User: The target is a PTS EIIB type-2 domain-containing protein from Actinomycetes: MIQIATVCGMGLGTSMMLANQVRAMCEDAGIAAKVQPVDLGSFKSQPSDIVVTTTAMAKNVEGTKAVVVLIDNLIDKNEVKTKVMAAVDEFNNR

The starting binder is a nanobody: QWQLVESGGGLVQAGGSLRLSCTASGFTFSSAANGWYRQTAGNEREWVAFISRSGRTNYADSVKGRFTISRDNAKNTVYLQMNSLKPEDTAVYYCATYVAEGRPITDYWGQGTPVTVSS

The two are predicted to dock like this:
């Protein structure tokens, strides 16, 4: 089961909203994934397969072994969907 | 940088078929995940189809059974076969490629190819 972390800056509501979007898309696409919002302080201590965050947070997730997805426009559900599908594909072909 | 060029759009009658092509050029093309989107006037872009690096496909509900995404890696080309076209399929169709190459997933987009389906 793929572990997907959603990470955002100061606002936990944003990471929870992103997690809900990613979880719904994984269900619709038939992808077996566990999607959880993770605060920045916990991110480096909790391994994940894929991390989904915003472009503004890119430096905060540097050095991870996870496949990184950077979202430019959180209201663009198609950006989130297709970048996450591409990340799942990347993870599965490693 | 990748360059994507769509082609194959045009005017077609309802019930007809079109095949869109998206050819990648630039430095070495690797097998990548690809997608097709479309945009109608006054609306946001709508996802249409996705093909993984391994060839697995996924489709929006509105096009399932009518559209087929495929890829020819030897030609660096992704196709969208559109059958049983309806006037509501009228849109500008965009090709996207998703690349990781040891960095965050990066999307590259083409310029779009217009499709008009007349009743």
């Amino acid at each position: 089961m793929i572990q997907i972390a959603t990470v955002c800056g100061m606002g936990l509501g944003t990471s929870m909203m992103l997690a809900n979007q990613v979880r719904a898309m994984c269900e619709d696409a038939g992808i077996a994934a566990k999607v959880q919002p993770v605060d920045l302080g916990s991110f480096k201590s909790q391994p994940s397969d894929i991390v989904v965050t915003t472009t503004a947070m890119a430096k905060n997730v540097e050095g991870t072994k996870a496949v990184v997805v950077l979202i430019d426009n959180l209201i663009d559900k198609n950006e989130v969907k297709t970048k996450v599908m591409a990340a799942v594909d990347e993870f599965n072909n490693r | 940088q990748w360059q994507l060029v769509e082609s194959g759009g045009g005017l077609v009658q309802a019930g007809g078929s079109l095949r869109l092509s998206c050819t990648a050029s630039g430095f070495t093309f690797s097998s990548a995940a690809n997608g097709w989107y479309r945009q109608t006037a006054g609306n946001e872009r709508e996802w249409v189809a996705f093909i993984s690096r391994s060839g697995r496909t996924n489709y929006a509900d509105s096009v399932k059974g009518r559209f087929t995404i495929s890829r020819d890696n030897a030609k660096n080309t992704v196709y969208l076969q559109m059958n049983s076209l309806k006037p509501e399929d009228t849109a500008v169709y965009y090709c996207a490629t998703y690349v990781a190459e040891g960095r965050p997933i990066t999307d590259y987009w083409g310029q779009g190819t217009p499709v008009t389906v007349s009743s």

Where do they meet?

Expert: The site spans a target helix, from Asn78 to Asn93, and a strand, from Val67 to Leu70. Numbering is sequential along each chain, without an antibody scheme. Every structure and effect here is computed, not measured. Each mutant is built on and compared with the working design, the best so far.

User: Binder Ser52 touches target Asp89, and binder Asp107 forms a salt bridge with target Lys83. Would you keep Ser52→Thr/Asp107→Glu or drop it?

Expert: Keep it; predicted binding improves, making this the working design. Thr52 still touches Asp89, while Glu107 only grazes target Thr82 and Lys83. Binder Arg53 gains a salt bridge to Asp89, which may explain the benefit, though neither replacement is isolated.

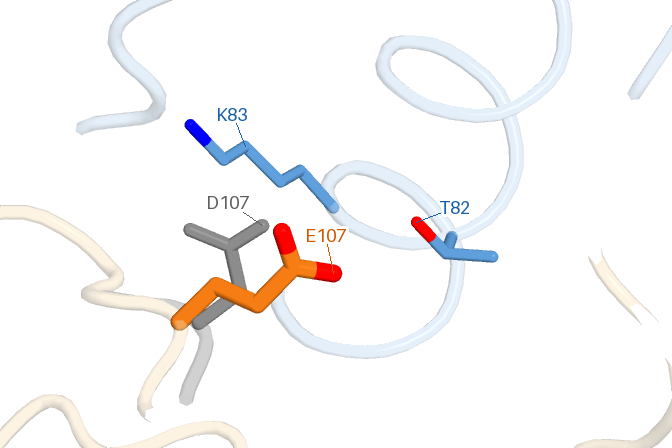
Asp107→Glu beside Thr82 and Lys83, with the old side chain gray, the new one orange and target residues blue. Throughout, dashed lines are the polar contacts of just the one model drawn; the description keeps to bonds found in a majority of the models.

User: Binder Thr52 touches target Asp89; binder Tyr98 hydrogen-bonds to target Thr82 and rests against Ala86. Should Thr52→Arg/Tyr98→Ser be avoided?

Expert: Yes, predicted binding drops sharply. No reliable complex emerges, but serine probably cannot span the gap that tyrosine fills, and arginine may crowd position 52.

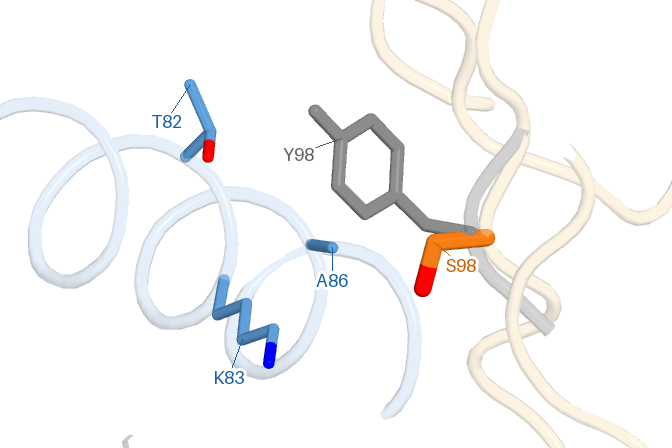
Tyr98→Ser, overlaid on the earlier pose, near target Thr82, Lys83 and Ala86.

User: Binder Ala33 and Asn58 touch target Ala86 and Met85, respectively. Would Ala33→Ser/Asn58→Thr make the complex more or less stable?

Expert: Less stable, as modelled. Ser33 only brushes target Ala86 and Asp89, and Thr58 has no lasting partner. Looser packing along the helix may be responsible.

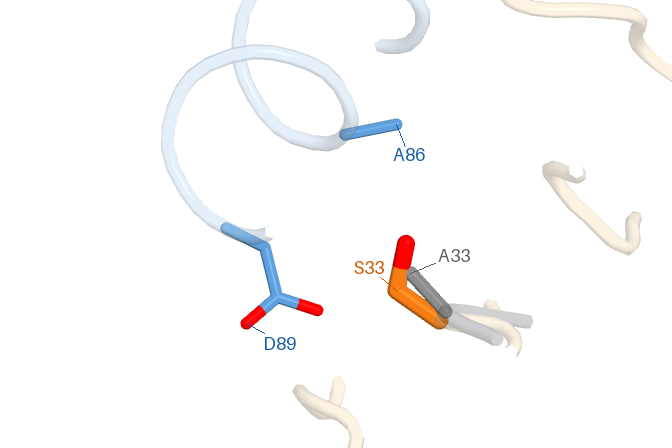
Ala33→Ser beside target Ala86 and Asp89.

User: Binder Pro104 lies against target Val68 and Leu70. Binder Ile105 contacts target Val67, Ala86 and Ala87, and pairs backbones with Val68. What is expected of Pro104→Tyr/Ile105→Trp?

Expert: Binding is predicted to be greatly impaired, and the binder's placement becomes uncertain. Ile105 fits between strand and helix, where tryptophan is plausibly too bulky.

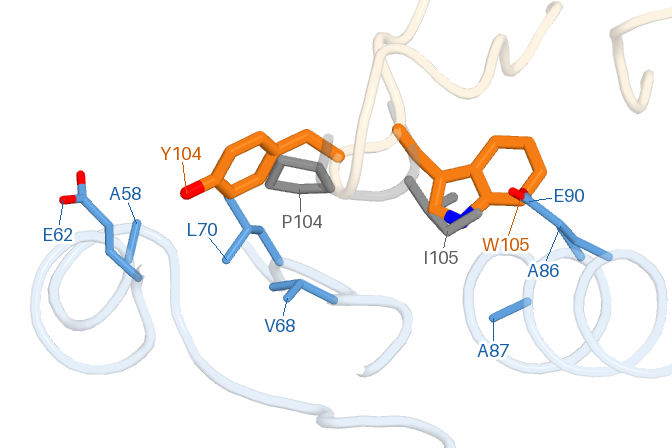
Pro104→Tyr/Ile105→Trp near target Val68, Leu70, Ala86 and Ala87.

User: At those same strand and helix contacts, what would you anticipate from Pro104→Trp/Ile105→Phe?

Expert: A steep decline in predicted binding, again without a dependable structure. Hydrophobicity alone seems insufficient: rigid rings may fit poorly at one or both positions.

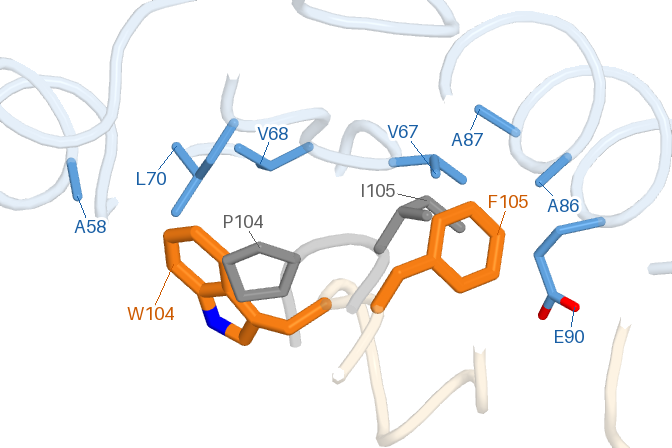
Pro104→Trp/Ile105→Phe near target Val67, Val68, Leu70 and Ala87.

User: Binder Arg56 grazes target Ala29, and binder Pro104 meets target Val68 and Leu70. Is Arg56→Lys/Pro104→Ile favourable?

Expert: Yes, the prediction is favourable, and this becomes the working design. Lys56 makes no consistent contact, while Ile104 retains both partners. Binder Arg103 now hydrogen-bonds to the backbones of target Lys65 and Val68. Isoleucine favours extended conformations, so it may help the CDR3 loop lie along the strand.

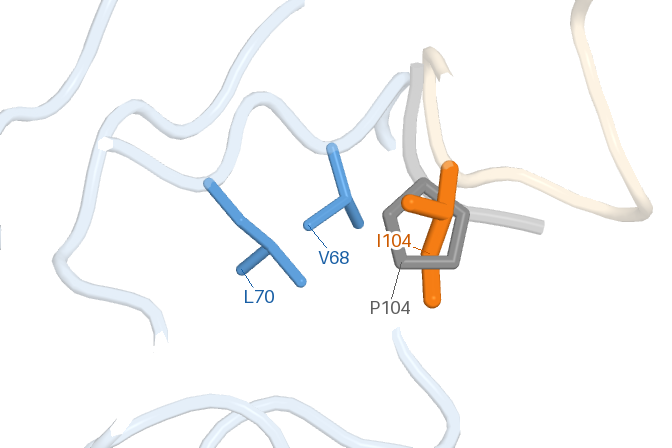
Pro104→Ile beside target Val68 and Leu70.

User: Binder Phe50 covers target Met85 and Ala86. Binder Arg53 forms salt bridges with target Asp89 and Glu90 and touches Asn93. Keep Phe50→Gly/Arg53→Lys or drop it?

Expert: Drop it; predicted binding suffers badly, leaving no trustworthy contacts to inspect. Glycine presumably uncovers the hydrophobic patch, and lysine may engage two carboxylates less readily than arginine.

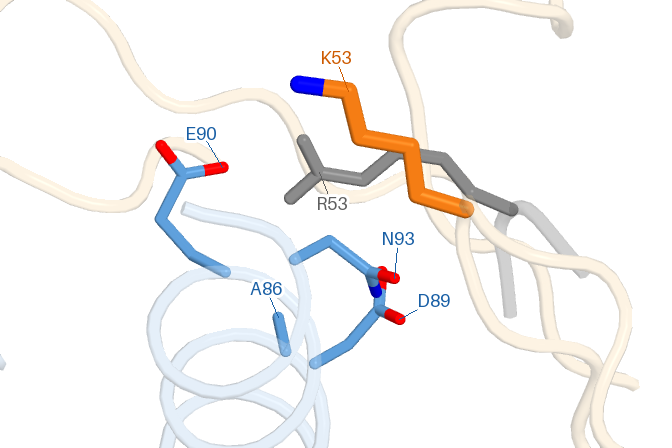
Arg53→Lys near target Asp89, Glu90 and Asn93.

User: Binder Phe50 and Tyr98 cover target Thr82, Met85 and Ala86 between them, while binder Arg103 holds target Lys65 and Val68. Should Phe50→Asn/Tyr98→Leu/Arg103→Glu be avoided?

Expert: Yes, computed binding falls steeply, with no convincing arrangement of the pair. Removing both aromatic rings from the helix face is a likely cause, though the charge reversal could contribute.

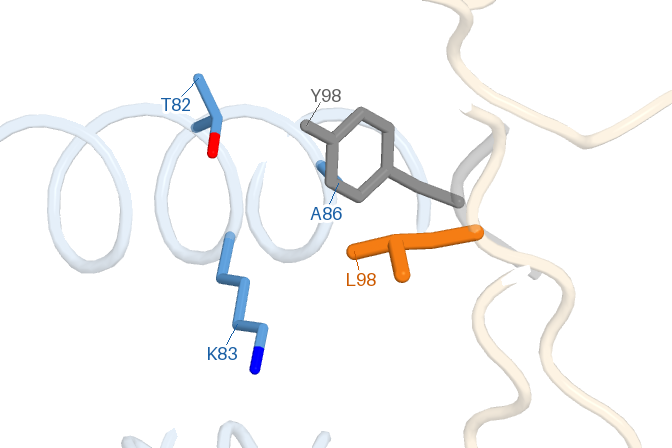
Tyr98→Leu, overlaid on the earlier pose, near target Thr82, Lys83 and Ala86.

User: Binder Arg53 bridges target Asp89 and Glu90, and binder Arg103 reaches target Lys65 and Val68. Is the complex more or less stable with Arg53→Trp/Arg103→Gly?

Expert: It is predicted to be less stable. Trp53 touches target Asn93 and keeps a backbone hydrogen bond to Asp89, but both salt bridges vanish. Gly103 retains only the backbone pairing with Val68. Losing the charge beside the acidic pair is a plausible cost.

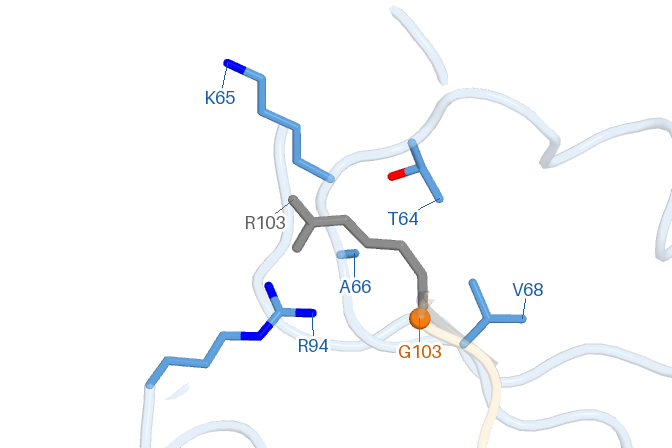
Arg103→Gly near target Lys65, Val68 and Arg94.

User: Binder Ala33 sits against target Ala86 and Asp89, near the acidic partners of binder Arg53. What is the expected outcome of Ala33→Val/Arg53→Lys?

Expert: Binding is expected to be much weaker than the working design's. Val33 keeps both contacts, and Lys53 forms a salt bridge with target Glu90 but not Asp89. That loss may matter, but the contacts hardly explain so large a fall.

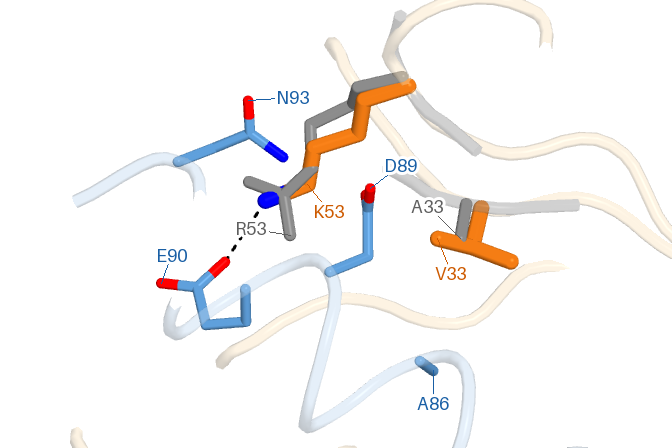
Ala33→Val/Arg53→Lys near target Ala86, Asp89, Glu90 and Asn93.

User: Binder Phe50 contacts the target helix, Ile104 the strand, and Ile105 both. What would you anticipate from Phe50→Val/Ile104→Met/Ile105→Tyr?

Expert: A large decline in modelled binding. The geometry is unresolved, but valine may leave a gap over target Met85 while tyrosine overfills the space at binder position 105.

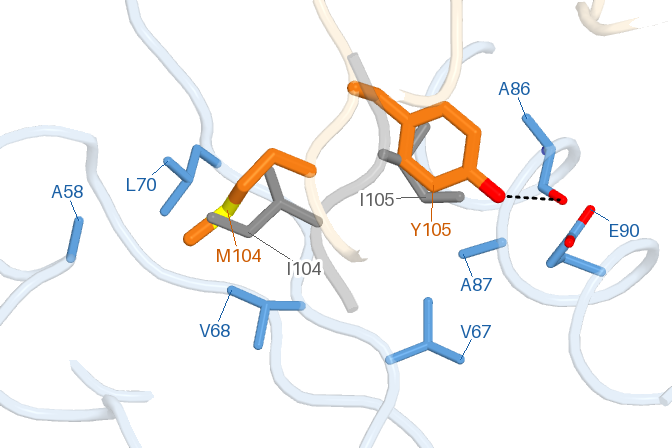
Ile104→Met/Ile105→Tyr near target Val67, Val68, Leu70 and Ala87.

User: Binder Ala100 touches target Glu90, and binder Ile105 nestles among target Val67, Ala86, Ala87 and Glu90. Is Ala100→Glu/Ile105→His favourable?

Expert: No, it is predicted to be strongly unfavourable, and no credible complex results. Glutamate could repel Glu90, while histidine brings a polar ring into a largely nonpolar recess.

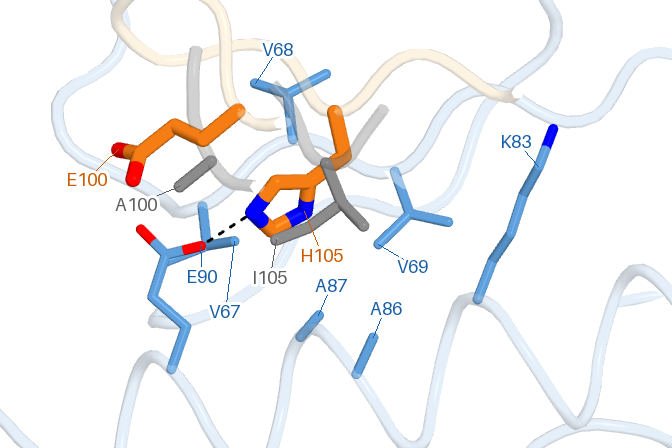
Ala100→Glu/Ile105→His near target Val67, Ala86, Ala87 and Glu90.

User: Binder Arg53 pairs with target Asp89 and Glu90, and binder Arg103 hydrogen-bonds to target Lys65. Would you keep Arg53→Lys/Arg103→Phe?

Expert: Drop it; predicted binding suffers. Phe103 still touches Lys65 and pairs backbones with target Val68, but loses the Lys65 hydrogen bond. Lys53 again lacks the Asp89 salt bridge, suggesting that arginine's broad guanidinium group offers more than charge alone.

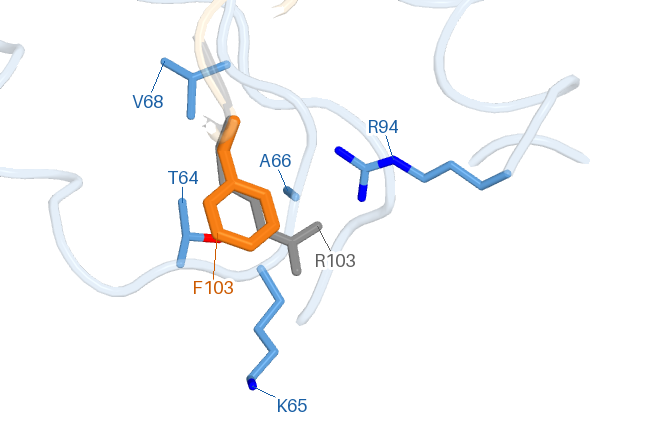
Arg103→Phe near target Lys65, Val68 and Arg94.

User: Binder Ala100 rests on target Glu90, and binder Ile105 sits between strand and helix. Should Ala100→Arg/Ile105→Met be avoided?

Expert: Yes, modelled binding drops. Met105 preserves isoleucine's contacts and Arg100 adds a salt bridge to Glu90, but binder Arg53 loses its bridge to target Asp89. The arginines may compete for the acidic patch, and flexible methionine may cost more to hold still.

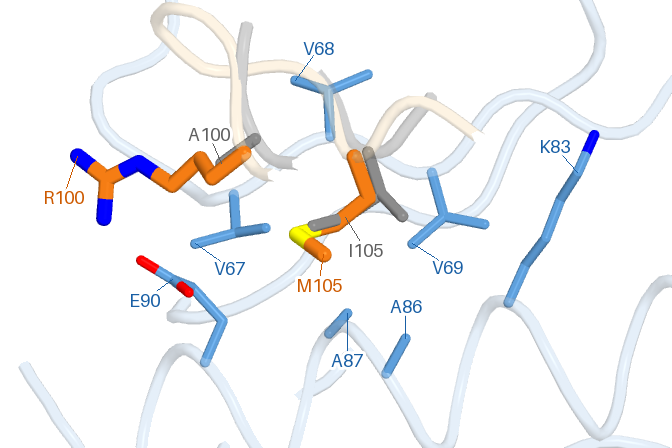
Ala100→Arg/Ile105→Met near target Val67, Ala86, Ala87 and Glu90.

User: Binder Ala33 touches target Ala86 and Asp89, binder Arg103 holds target Lys65 and Val68, and binder Glu107 leans on target Lys83. Would Ala33→Ser/Arg103→Gly/Glu107→Asp make the complex more or less stable?

Expert: More stable, by prediction, so it becomes the working design. Ser33 touches Asp89, Gly103 keeps the Val68 backbone bond, and Asp107 restores the Lys83 salt bridge. Glycine also removes a positive charge near target Arg94. Better electrostatics may explain the gain, although no replacement earns sole credit. Ser33 and Gly103 each also appear in a losing mutant, so the accompanying changes seem to matter.

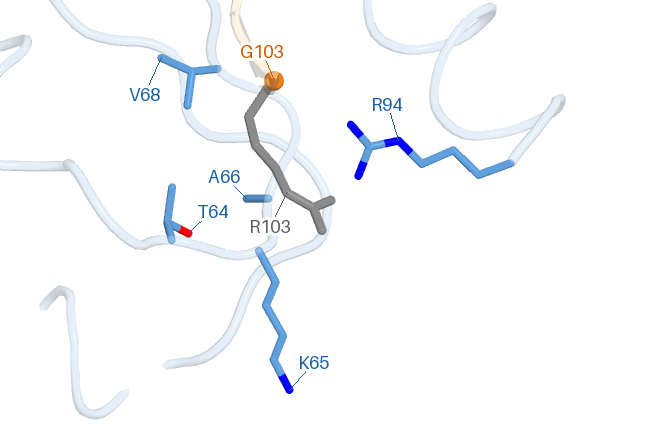
Arg103→Gly beside target Lys65, Ala66, Val68 and Arg94.

User: Binder Ser33 and Ala100 touch target Asp89 and Glu90, respectively. What is expected of Ser33→Lys/Ala100→Arg?

Expert: Predicted binding is severely impaired. Lys33 forms a salt bridge with Glu90, and Arg100 hydrogen-bonds to the backbone of target Ala66. However, binder Arg53 loses its packing and salt bridge with Asp89, so the long newcomers may disturb a better arrangement.

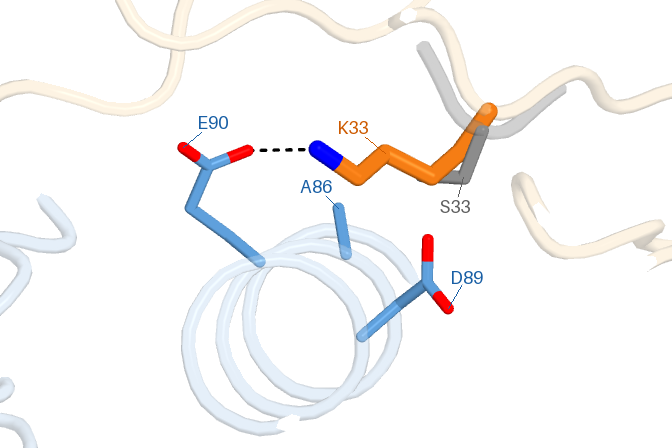
Ser33→Lys near target Ala86, Asp89 and Glu90.

User: Binder Phe50 lies over target Met85 and Ala86, and binder Arg53 bridges target Asp89 and Glu90. Is Phe50→Arg/Arg53→Tyr favourable?

Expert: No, computed binding is far worse, with no reliable placement. The likely mismatch is twofold: a charge faces the hydrophobic patch, and a neutral ring faces the acids.

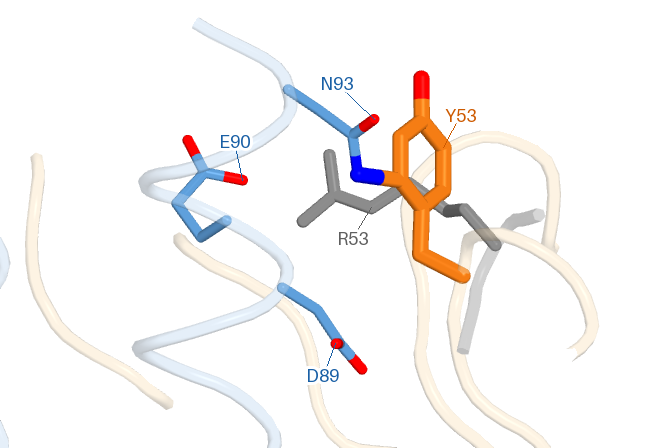
Arg53→Tyr near target Asp89, Glu90 and Asn93.

User: Which design ranks best overall?

Expert: It carries Ala33→Ser/Ser52→Thr/Arg56→Lys/Arg103→Gly/Pro104→Ile and is predicted to bind far better than the start, with a confidently modelled interface: QWQLVESGGGLVQAGGSLRLSCTASGFTFSSASNGWYRQTAGNEREWVAFITRSGKTNYADSVKGRFTISRDNAKNTVYLQMNSLKPEDTAVYYCATYVAEGGIITDYWGQGTPVTVSS

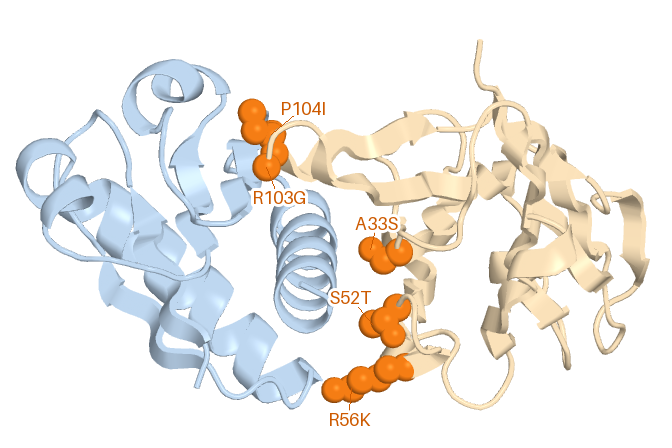
The final complex, with the target pale blue, the binder pale orange and side chains that differ from the start as orange spheres.

User: What does this target want from a binder?

Expert: The predictions favour aromatic cover along the helix: binder Phe50 over target Met85 and Ala86, and binder Tyr98 hydrogen-bonded to target Thr82. The binder's framework residues Tyr37 and Trp47 extend that cover, though no mutant tests them.

Along the strand, they favour branched aliphatic side chains, binder Ile104 and Ile105, with backbone hydrogen bonds from positions 103 and 105 to target Val68. Position 103 needs no side chain for that bond. The preferred charges are precisely placed: binder Arg53 at target Asp89 and Glu90, and binder Asp107 at target Lys83.

They disfavour rings at binder position 105, larger side chains than serine at 33 or alanine at 100, and loss of Phe50, Arg53 or Tyr98. An extra salt bridge is no guarantee of improvement when an existing one breaks. Because every mutant combines replacements, these preferences for individual positions remain inferences.